The starting design was an antibody Fv that had no well-defined position on its target, the probable transcription termination protein NusA from Halococcus morrhuae.

The target sequence, possibly one domain of the protein, was: MRVTLSDTALRHIALFEDVTGASAVDCLVDDDRVCFLVATGEMSDAIGPDGTTVEQVEERLDKRVSLVENADTAELFVANALAPAVVHNVTISENASTVAYAEVDRADTGVAIGRDGETIETARRLAERQFDIDDIELA

The starting Fv was: VH: EVQLVQSGAEVKKPGSSVKVSCKASGGTFSRYAIGWVRQAPGQGLEWMGGIIPILGRADYAQKFQGRVTITADESTTTAYMELSGLTSDDTAVYYCARDYYGKGFDYWGQGTTVTVSS VL: EIVLTQSPDFQSVTPKEKVTITCRASQRIGSYLHWYQQKPDQPPKLLIKYASQSISGVPSRFSGSGSGTDFTLTINGLEAEDAGTYYCHQSYSLPWTFGPGTKVDIK

Predicted complex (target, then binder):
Amino acid sequence: MRVTLSDTALRHIALFEDVTGASAVDCLVDDDRVCFLVATGEMSDAIGPDGTTVEQVEERLDKRVSLVENADTAELFVANALAPAVVHNVTISENASTVAYAEVDRADTGVAIGRDGETIETARRLAERQFDIDDIELA
Amino acid sequence: EVQLVQSGAEVKKPGSSVKVSCKASGGTFSRYAIGWVRQAPGQGLEWMGGIIPILGRADYAQKFQGRVTITADESTTTAYMELSGLTSDDTAVYYCARDYYGKGFDYWGQGTTVTVSS
Amino acid sequence: EIVLTQSPDFQSVTPKEKVTITCRASQRIGSYLHWYQQKPDQPPKLLIKYASQSISGVPSRFSGSGSGTDFTLTINGLEAEDAGTYYCHQSYSLPWTFGPGTKVDIK
């Protein structure tokens, strides 16, 4: 699916790529935070030693930064978007709407939701944009 | 090697239009923005607008909104800037320059002198 | 619209001395600030991007610093070929704007 990027998202991606050497395929921009969808296999470049590279991105953007690793399948993508929560399984249901059911380790439900729901909402936004998934439900 | 080559100098009468071309070579065209920056004699640099060819979206400085049209032709890797309703205040050197989403203008055309006189 | 101011307007500098040029933005722009050199009758040339990142082929005597609203271009050891006008440029928000320029002459 082709993703439409705002001018601000494109500028943030360009800065991210310059600082980290990693590629971003999508970027969600909010008032005080930014999420990059990082090309598969490039998370370590994006994070850097002890997180120092992603911290440089945060300093230059003057915003909090989160990273999600891209995946070729919807199931792995959803699991990646809920990291670091442990996801045991993801099932995609395509009835009236397309819903991903993520079986998250019970101890990690709070991690998967994130502070003020940020993680689950970010995961939902990325999954809709990349895979036309209408919702993510924690099971 | 990335290179931007602009069309030649023009002398125009007030009220007419000018269309300056910017031919890009030696690099990817479609994903880089082409910006247009002008410089009146003895003055600083003024951003007029720009276009990202693959998106087809042009953005303009408010000062030029309604008078300037920026376009791109991917098949010829050429961008165009057309400025209408010319006055003597539009006498300037007009530059095209390449940018990748706010990284700064890394390559510049040689400039096109436009002189508006009655 | 984001206004950039530069200081000083003009400097006359003895070769091998240090040149410091400042740029101030009317609002916070993170590190979306770039520096250009323009010699007479030439297009501008990019020297520093994102406030402090070097550009391949630009001498190491050019460096940039700052973030937010206050930025500095430093030429550490001015050479005769460095005479020209220096501009800052913000790409944080449209319309993109340039500073008014700082002219550097050789004494």
């Amino acid at each position: 699916m082709r993703v439409t990027l705002s001018d601000t998202a494109l500028r943030h991606i360009a800065l991210f790529e310059d600082v980290t050497g990693a590629s971003a395929v999508d970027c969600l921009v909010d008032d005080d935070r930014v999420c990059f969808l990082v090309a598969t296999g490039e998370m370590s470049d994006a994070i850097g030693p002890d997180g120092t590279t992603v911290e440089q991105v945060e300093e230059r953007l003057d915003k909090r930064v989160s990273l999600v690793e891209n995946a070729d399948t919807a199931e792995l993508f959803v699991a990646n978007a809920l990291a670091p929560a442990v996801v045991h399984n993801v099932t995609i249901s395509e009835n009236a709407s397309t819903v991903a059911y993520a079986e998250v380790d019970r101890a990690d439900t709070g991690v998967a939701i994130g502070r003020d729901g940020e993680t689950i909402e970010t995961a939902r936004r990325l999954a809709e944009r990349q895979f036309d998934i209408d919702d993510i439900e924690l099971a | 090697e990335v290179q931007l080559v602009q069309s030649g100098a023009e002398v125009k009468k007030p009220g007419s239009s000018v269309k300056v071309s910017c031919k890009a070579s030696g690099g990817t065209f479609s994903r880089y923005a082409i910006g247009w920056v002008r410089q009146a004699p003895g003055q600083g640099l003024e951003w007029m607008g720009g276009i990202i060819p693959i998106l087809g979206r042009a953005d303009y400085a408010q000062k030029f909104q309604g008078r300037v049209t920026i376009t791109a032709d991917e098949s010829t890797t050429t961008a165009y800037m057309e400025l209408s309703g010319l006055t003597s205040d539009d006498t300037a050197v007009y530059y095209c320059a390449r940018d990748y989403y706010g990284k700064g203008f890394d390559y510049w055309g040689q400039g096109t002198t436009v002189t508006v006189s009655s | 619209e984001i206004v950039l101011t530069q200081s000083p307007d003009f400097q006359s500098v003895t070769p091998k001395e240090k040149v410091t040029i400042t740029c101030r933005a009317s609002q916070r722009i993170g590190s979306y600030l770039h520096w250009y050199q323009q010699k007479p009758d030439q297009p501008p040339k990019l020297l520093i991007k994102y406030a402090s990142q070097s550009i391949s082929g630009v001498p190491s005597r050019f460096s940039g610093s700052g973030s937010g609203t206050d930025f500095t271009l430093t030429i550490n050891g001015l050479e005769a070929e460095d005479a020209g006008t220096y501009y800052c440029h913000q790409s944080y928000s449209l319309p993109w704007t340039f500073g008014p320029g700082t002219k550097v002459d050789i004494k």

Every structure here was computed, and every change in binding reflects a prediction about that variant's interface rather than a measurement. Residues are numbered sequentially along each chain, not by an antibody scheme, and the binder's are marked VH or VL. Each step was made on the baseline, the best design up to that point.

The first step was VH G35→H/K103→S, adding a side chain in CDR-H1 and removing a positive charge from CDR-H3. With the Fv unplaced, neither original residue had a known partner. Predicted affinity stayed as poor as before, and the placement remained uncertain.

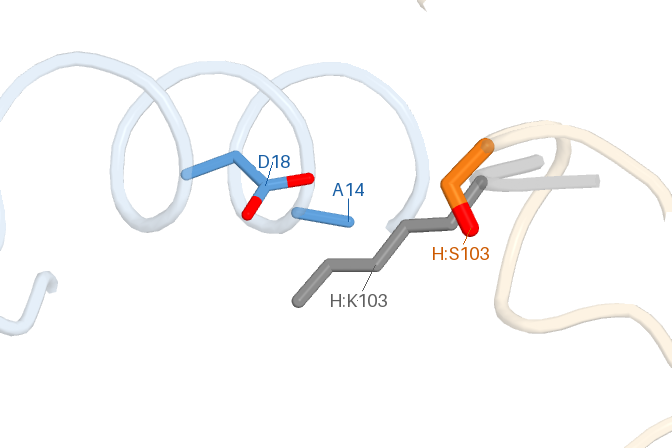
VH K103→S is shown near target A14 and D18, with the old side chain in gray, the new one in orange and target residues in blue. Dashes in these pictures mark polar contacts in a single prediction; the text goes by what most predictions agree on, which may be fewer bonds.

Step two paired VH K103→S with VL S52→D, putting an acid in CDR-L2 where the serine had no assignable contact. The modelled interaction was no better, and no reliable binding mode emerged.

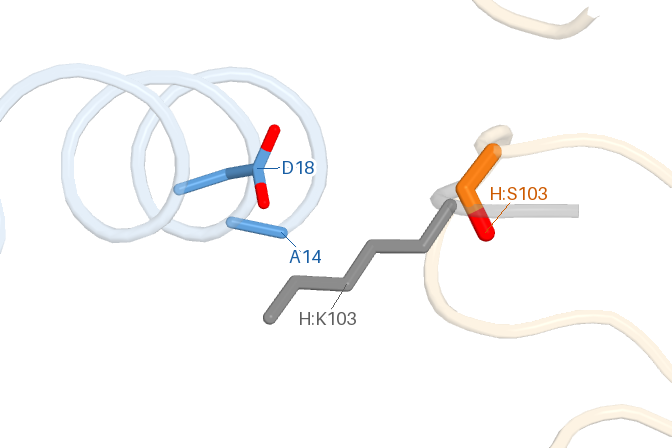
VH K103→S is shown with target A14 and D18.

Step three, VH G50→E/D59→K/K103→S, rearranged the charges of CDR-H2, again at positions without known partners. It left predicted affinity equally poor, with no dependable pairing for either new charge.

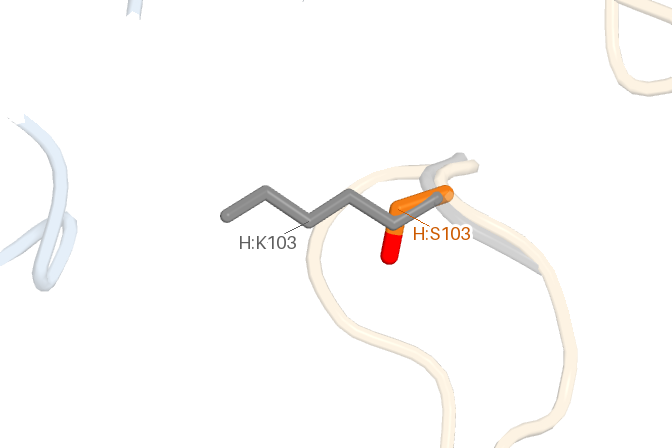
VH K103→S is shown with the old binder laid onto the new pose and no target residue close enough to draw.

In step four, VH A33→E/K103→S placed an acid in CDR-H1, replacing an alanine whose contacts were undefined. Nothing was gained in the modelled interaction, and the Fv still lacked a clear site.

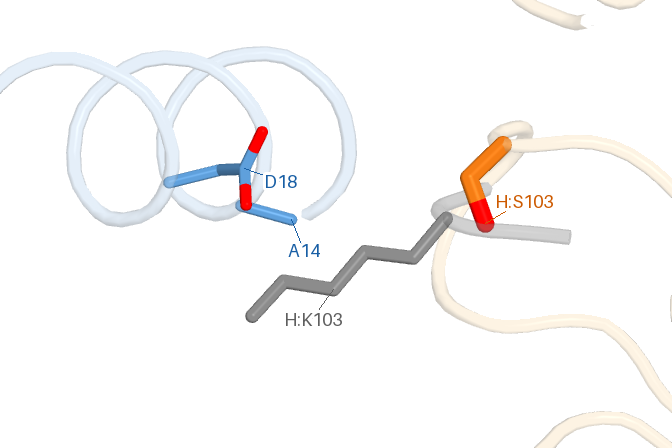
Target A14 and D18 are drawn beside VH K103→S.

Step five, VH G50→H/K103→S, tried an imidazole ring in place of the CDR-H2 glycine, still on the unplaced starting design. Predicted affinity again failed to move. VH K103→S had not rescued the design in any of these combinations.

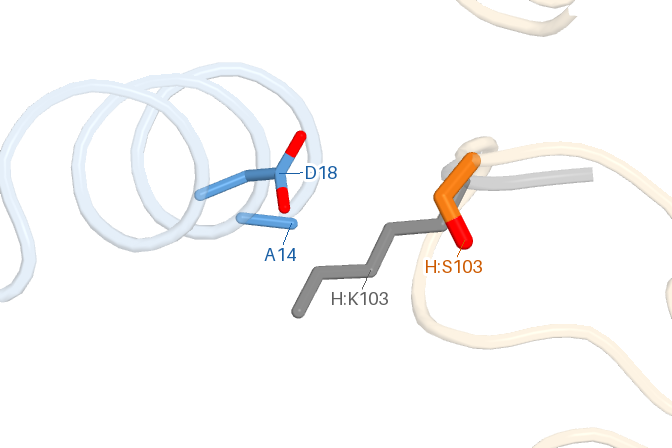
The close-up shows VH K103→S and target A14 and D18.

Step six combined VH K103→S with VL Q53→Y, exchanging a CDR-L2 glutamine of unknown contacts for an aromatic residue. Predicted affinity increased, and both mutations entered the baseline. The placement was still too uncertain for contacts to explain the gain. The earlier steps pointed toward the tyrosine as the useful difference, although it had not been added alone.

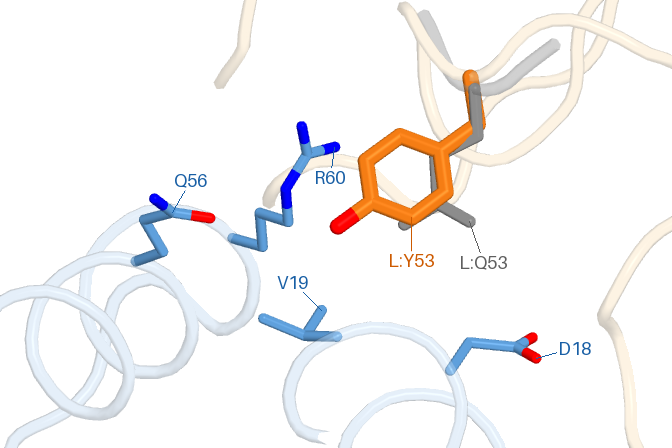
VL Q53→Y is shown with target D18, V19, Q56 and R60.

Step seven, VL Y53→Q/S93→E, restored the glutamine and added an acid to CDR-L3. Neither outgoing residue had contacts that could be trusted. The modelled interaction got weaker, with no settled structure to show why, and the baseline was kept.

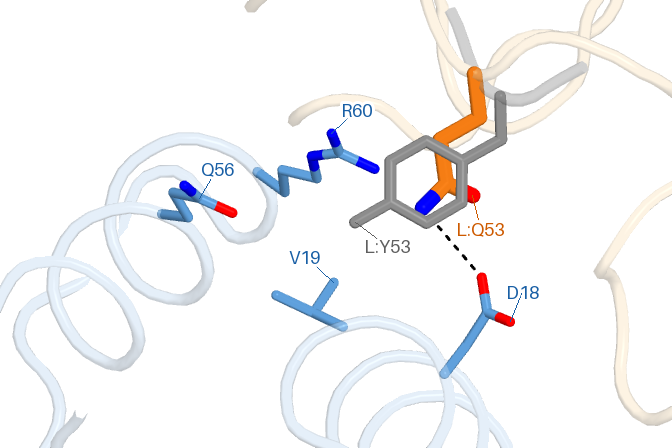
VL Y53→Q is shown with target D18, V19, Q56 and R60.

In step eight, VL S31→K/Y53→Q joined the same reversion to a positive charge in CDR-L1, where the serine's partners were also undefined. Predicted affinity decreased, and this variant, still without a clear site, was dropped.

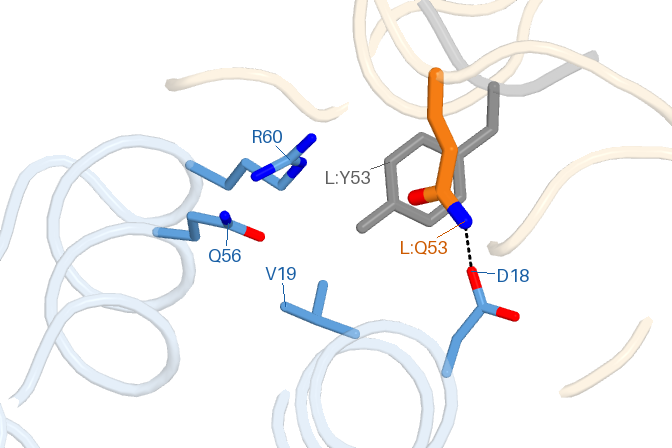
Target D18, V19, Q56 and R60 are drawn around VL Y53→Q.

Step nine made VH G50→F/VL Y53→Q, putting a phenyl ring in place of a glycine with no established contact. The result was a weaker modelled interaction and another uncertain placement, so the baseline stood. All three losing variants shared the reversion, which suggested that VL Y53 helped in this background, though the accompanying mutations could have contributed.

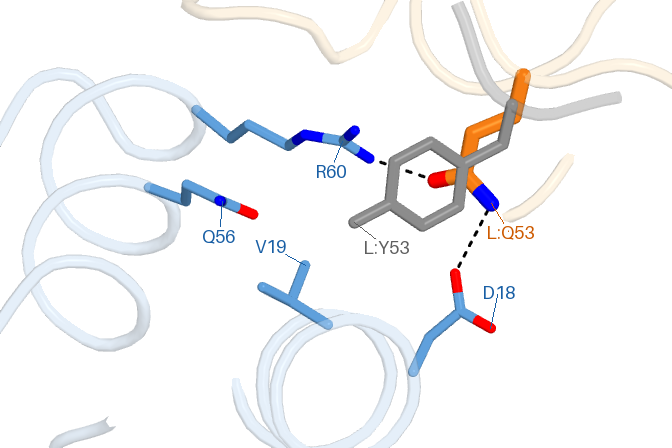
The close-up shows VL Y53→Q and target D18, V19, Q56 and R60.

Step ten, VH D59→R/VL S52→D, reversed a charge in CDR-H2 and added an acid to CDR-L2. Neither old residue had an identifiable partner. Predicted affinity increased sharply, and both mutations were carried forward. The Fv now had a defined position, in which VH R59 formed a salt bridge with target D7 and VL D52 formed one with target R60. Complementary charges at two separate helical sites probably helped fix its orientation. Neither mutation could take sole credit, and VL S52→D had brought no gain in step two, when VH R59 and VL Y53 were absent.

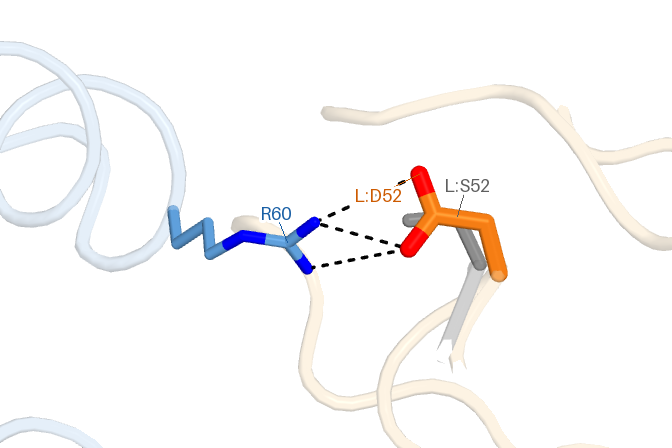
VL S52→D is shown with target R60.

Step eleven was VH G50→Y/VL W96→Y. The glycine had made no consistent contact, and the CDR-L3 tryptophan had only grazed target R11. The modelled interaction got much stronger, and this variant became the baseline. VH Y50 hydrogen-bonded to target D7, while VL Y96 lay against target R11. Elsewhere, VL L94 came to rest on target D7, and VH Y101 lost its packing with target A14.

A tyrosine at VH 50 plausibly filled empty space while offering a hydroxyl to the acid, and the smaller ring at VL 96 may have fitted the arginine better. Their contributions were not separated. Glutamate, histidine and phenylalanine had been tried at VH 50 only in unplaced designs and with other mutations, so those results did not prove that the hydroxyl was essential.

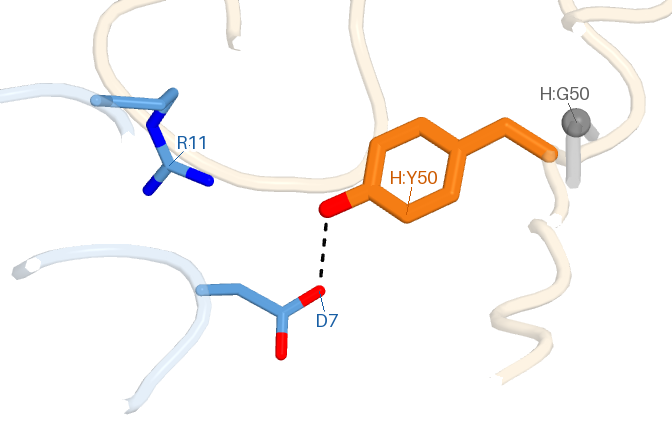
VH G50→Y is shown with target D7 and R11.

Step twelve made VL Y53→Q/H89→Q. The tyrosine had lain against target D18 and R60 and hydrogen-bonded to target Q56, whereas the CDR-L3 histidine had no lasting target contact. Predicted affinity was about the same, and the baseline stayed. VL Q53 hydrogen-bonded to target D18, VL Q89 likewise found no steady partner, and VL R28 gained packing against target D62. The new hydrogen bond may have offset the loss of the ring.

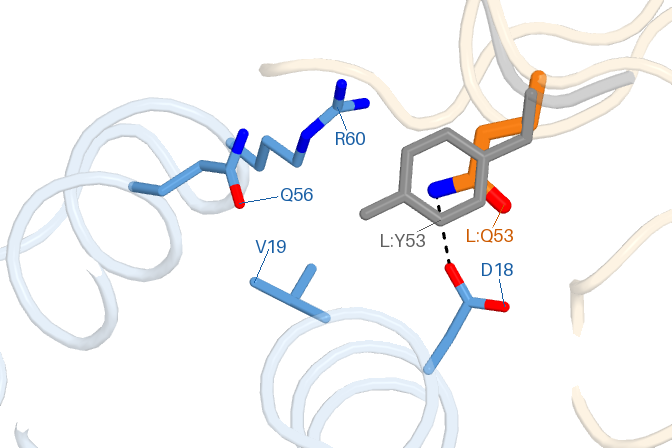
VL Y53→Q appears alongside target D18, V19, Q56 and R60.

Step thirteen, VL K49→N/L94→Y, changed a framework lysine that had formed a salt bridge with target D18 and a CDR-L3 leucine that had rested on target D7. A large decrease in predicted affinity followed, and neither mutation was kept. VL N49 hardly reached target D18, while VL Y94 still lay against target D7 and added a hydrogen bond to target R11. VH L55 and VL R28 gained packing with target M1 and D62, respectively, but VH R59 lost its packing with target D7, as did VL Y53 with target D18. The likeliest cost was the salt bridge, which a short, neutral asparagine could not replace, although the bulkier tyrosine may also have disturbed its neighbours.

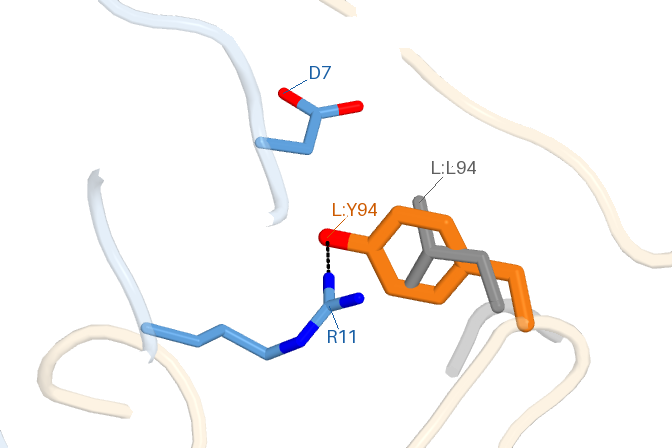
VL L94→Y is shown with target D7 and R11.

Step fourteen tested VL Y53→Q alone, removing the side chain that touched target D18, Q56 and R60. The modelled interaction held roughly steady, leaving the baseline in place. The glutamine again hydrogen-bonded to target D18. Thus a tyrosine that had seemed useful in the unplaced Fv was replaceable here, perhaps because other contacts now held the orientation.

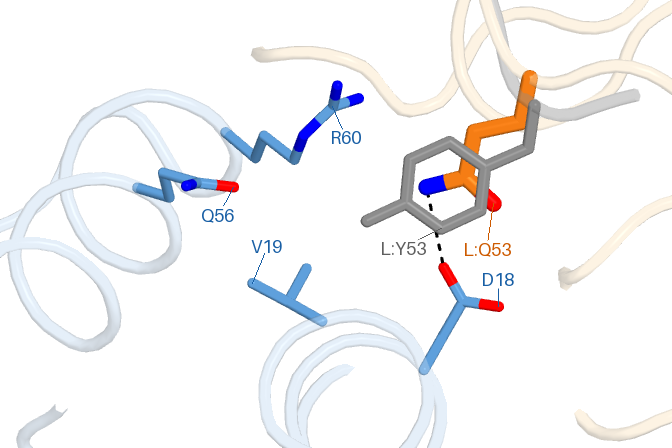
Target D18, V19, Q56 and R60 are shown near VL Y53→Q.

Step fifteen combined VH A33→N with VL Y53→Q/S93→D. The alanine had no regular target contact, the tyrosine touched target D18, Q56 and R60, and the serine just brushed target R11. There was no appreciable change in predicted affinity, and the baseline was retained. VL D93 formed a salt bridge with target R11, VL Q53 hydrogen-bonded to target D18, and VL R28 packed against target D62, while VH N33 found no stable partner. The extra salt bridge may have done little more than repay the cost of stripping water from its charges.

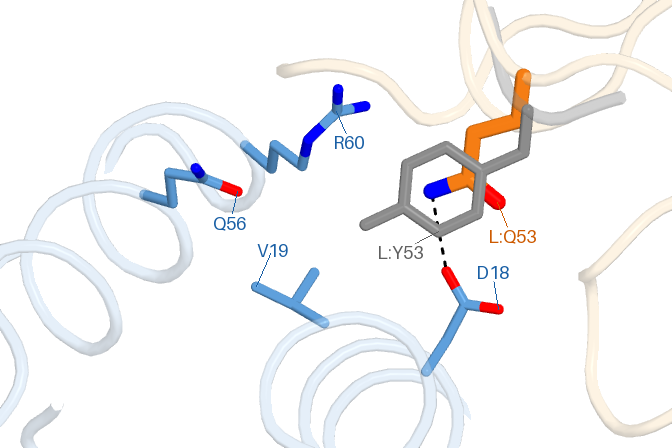
The view shows VL Y53→Q with target D18, V19, Q56 and R60.

The best design overall came from step eleven. It carried VH G50→Y/D59→R/K103→S and VL S52→D/Q53→Y/W96→Y, with a confidently modelled interface and a predicted affinity far above that of the start.

Its sequence was: VH: EVQLVQSGAEVKKPGSSVKVSCKASGGTFSRYAIGWVRQAPGQGLEWMGYIIPILGRARYAQKFQGRVTITADESTTTAYMELSGLTSDDTAVYYCARDYYGSGFDYWGQGTTVTVSS VL: EIVLTQSPDFQSVTPKEKVTITCRASQRIGSYLHWYQQKPDQPPKLLIKYADYSISGVPSRFSGSGSGTDFTLTINGLEAEDAGTYYCHQSYSLPYTFGPGTKVDIK

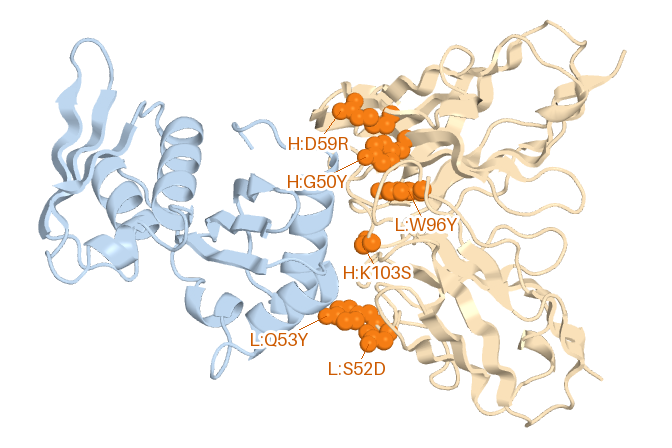
The whole final complex is shown with the target in pale blue, the binder in pale orange and the side chains that differ from the start as orange spheres.

On this mostly helical surface, the predictions favored complementary charges set among tyrosines. Target D7 was met by the positive side chains of VH R57 and R59, a hydrogen bond from VH Y50 and packing from VL L94. Target D18 and D62 paired with the basic VL K49 and R28, respectively, and target R60 with the acidic VL D52. Target R11 was held by the rings of VL Y32 and Y96 and by backbone hydrogen bonds from VL S91 and Y92. Further tyrosines, never varied, covered the nonpolar patches: VH Y100 and Y101 lay on target A14 and L10, and VL Y32 and Y50 on target L15.

Once that arrangement was established, VL 53 accepted either tyrosine or glutamine, and an extra acid facing target R11 brought no predicted gain in the combination tried. The change most clearly to avoid was giving up the lysine at VL 49 while enlarging the leucine at VL 94.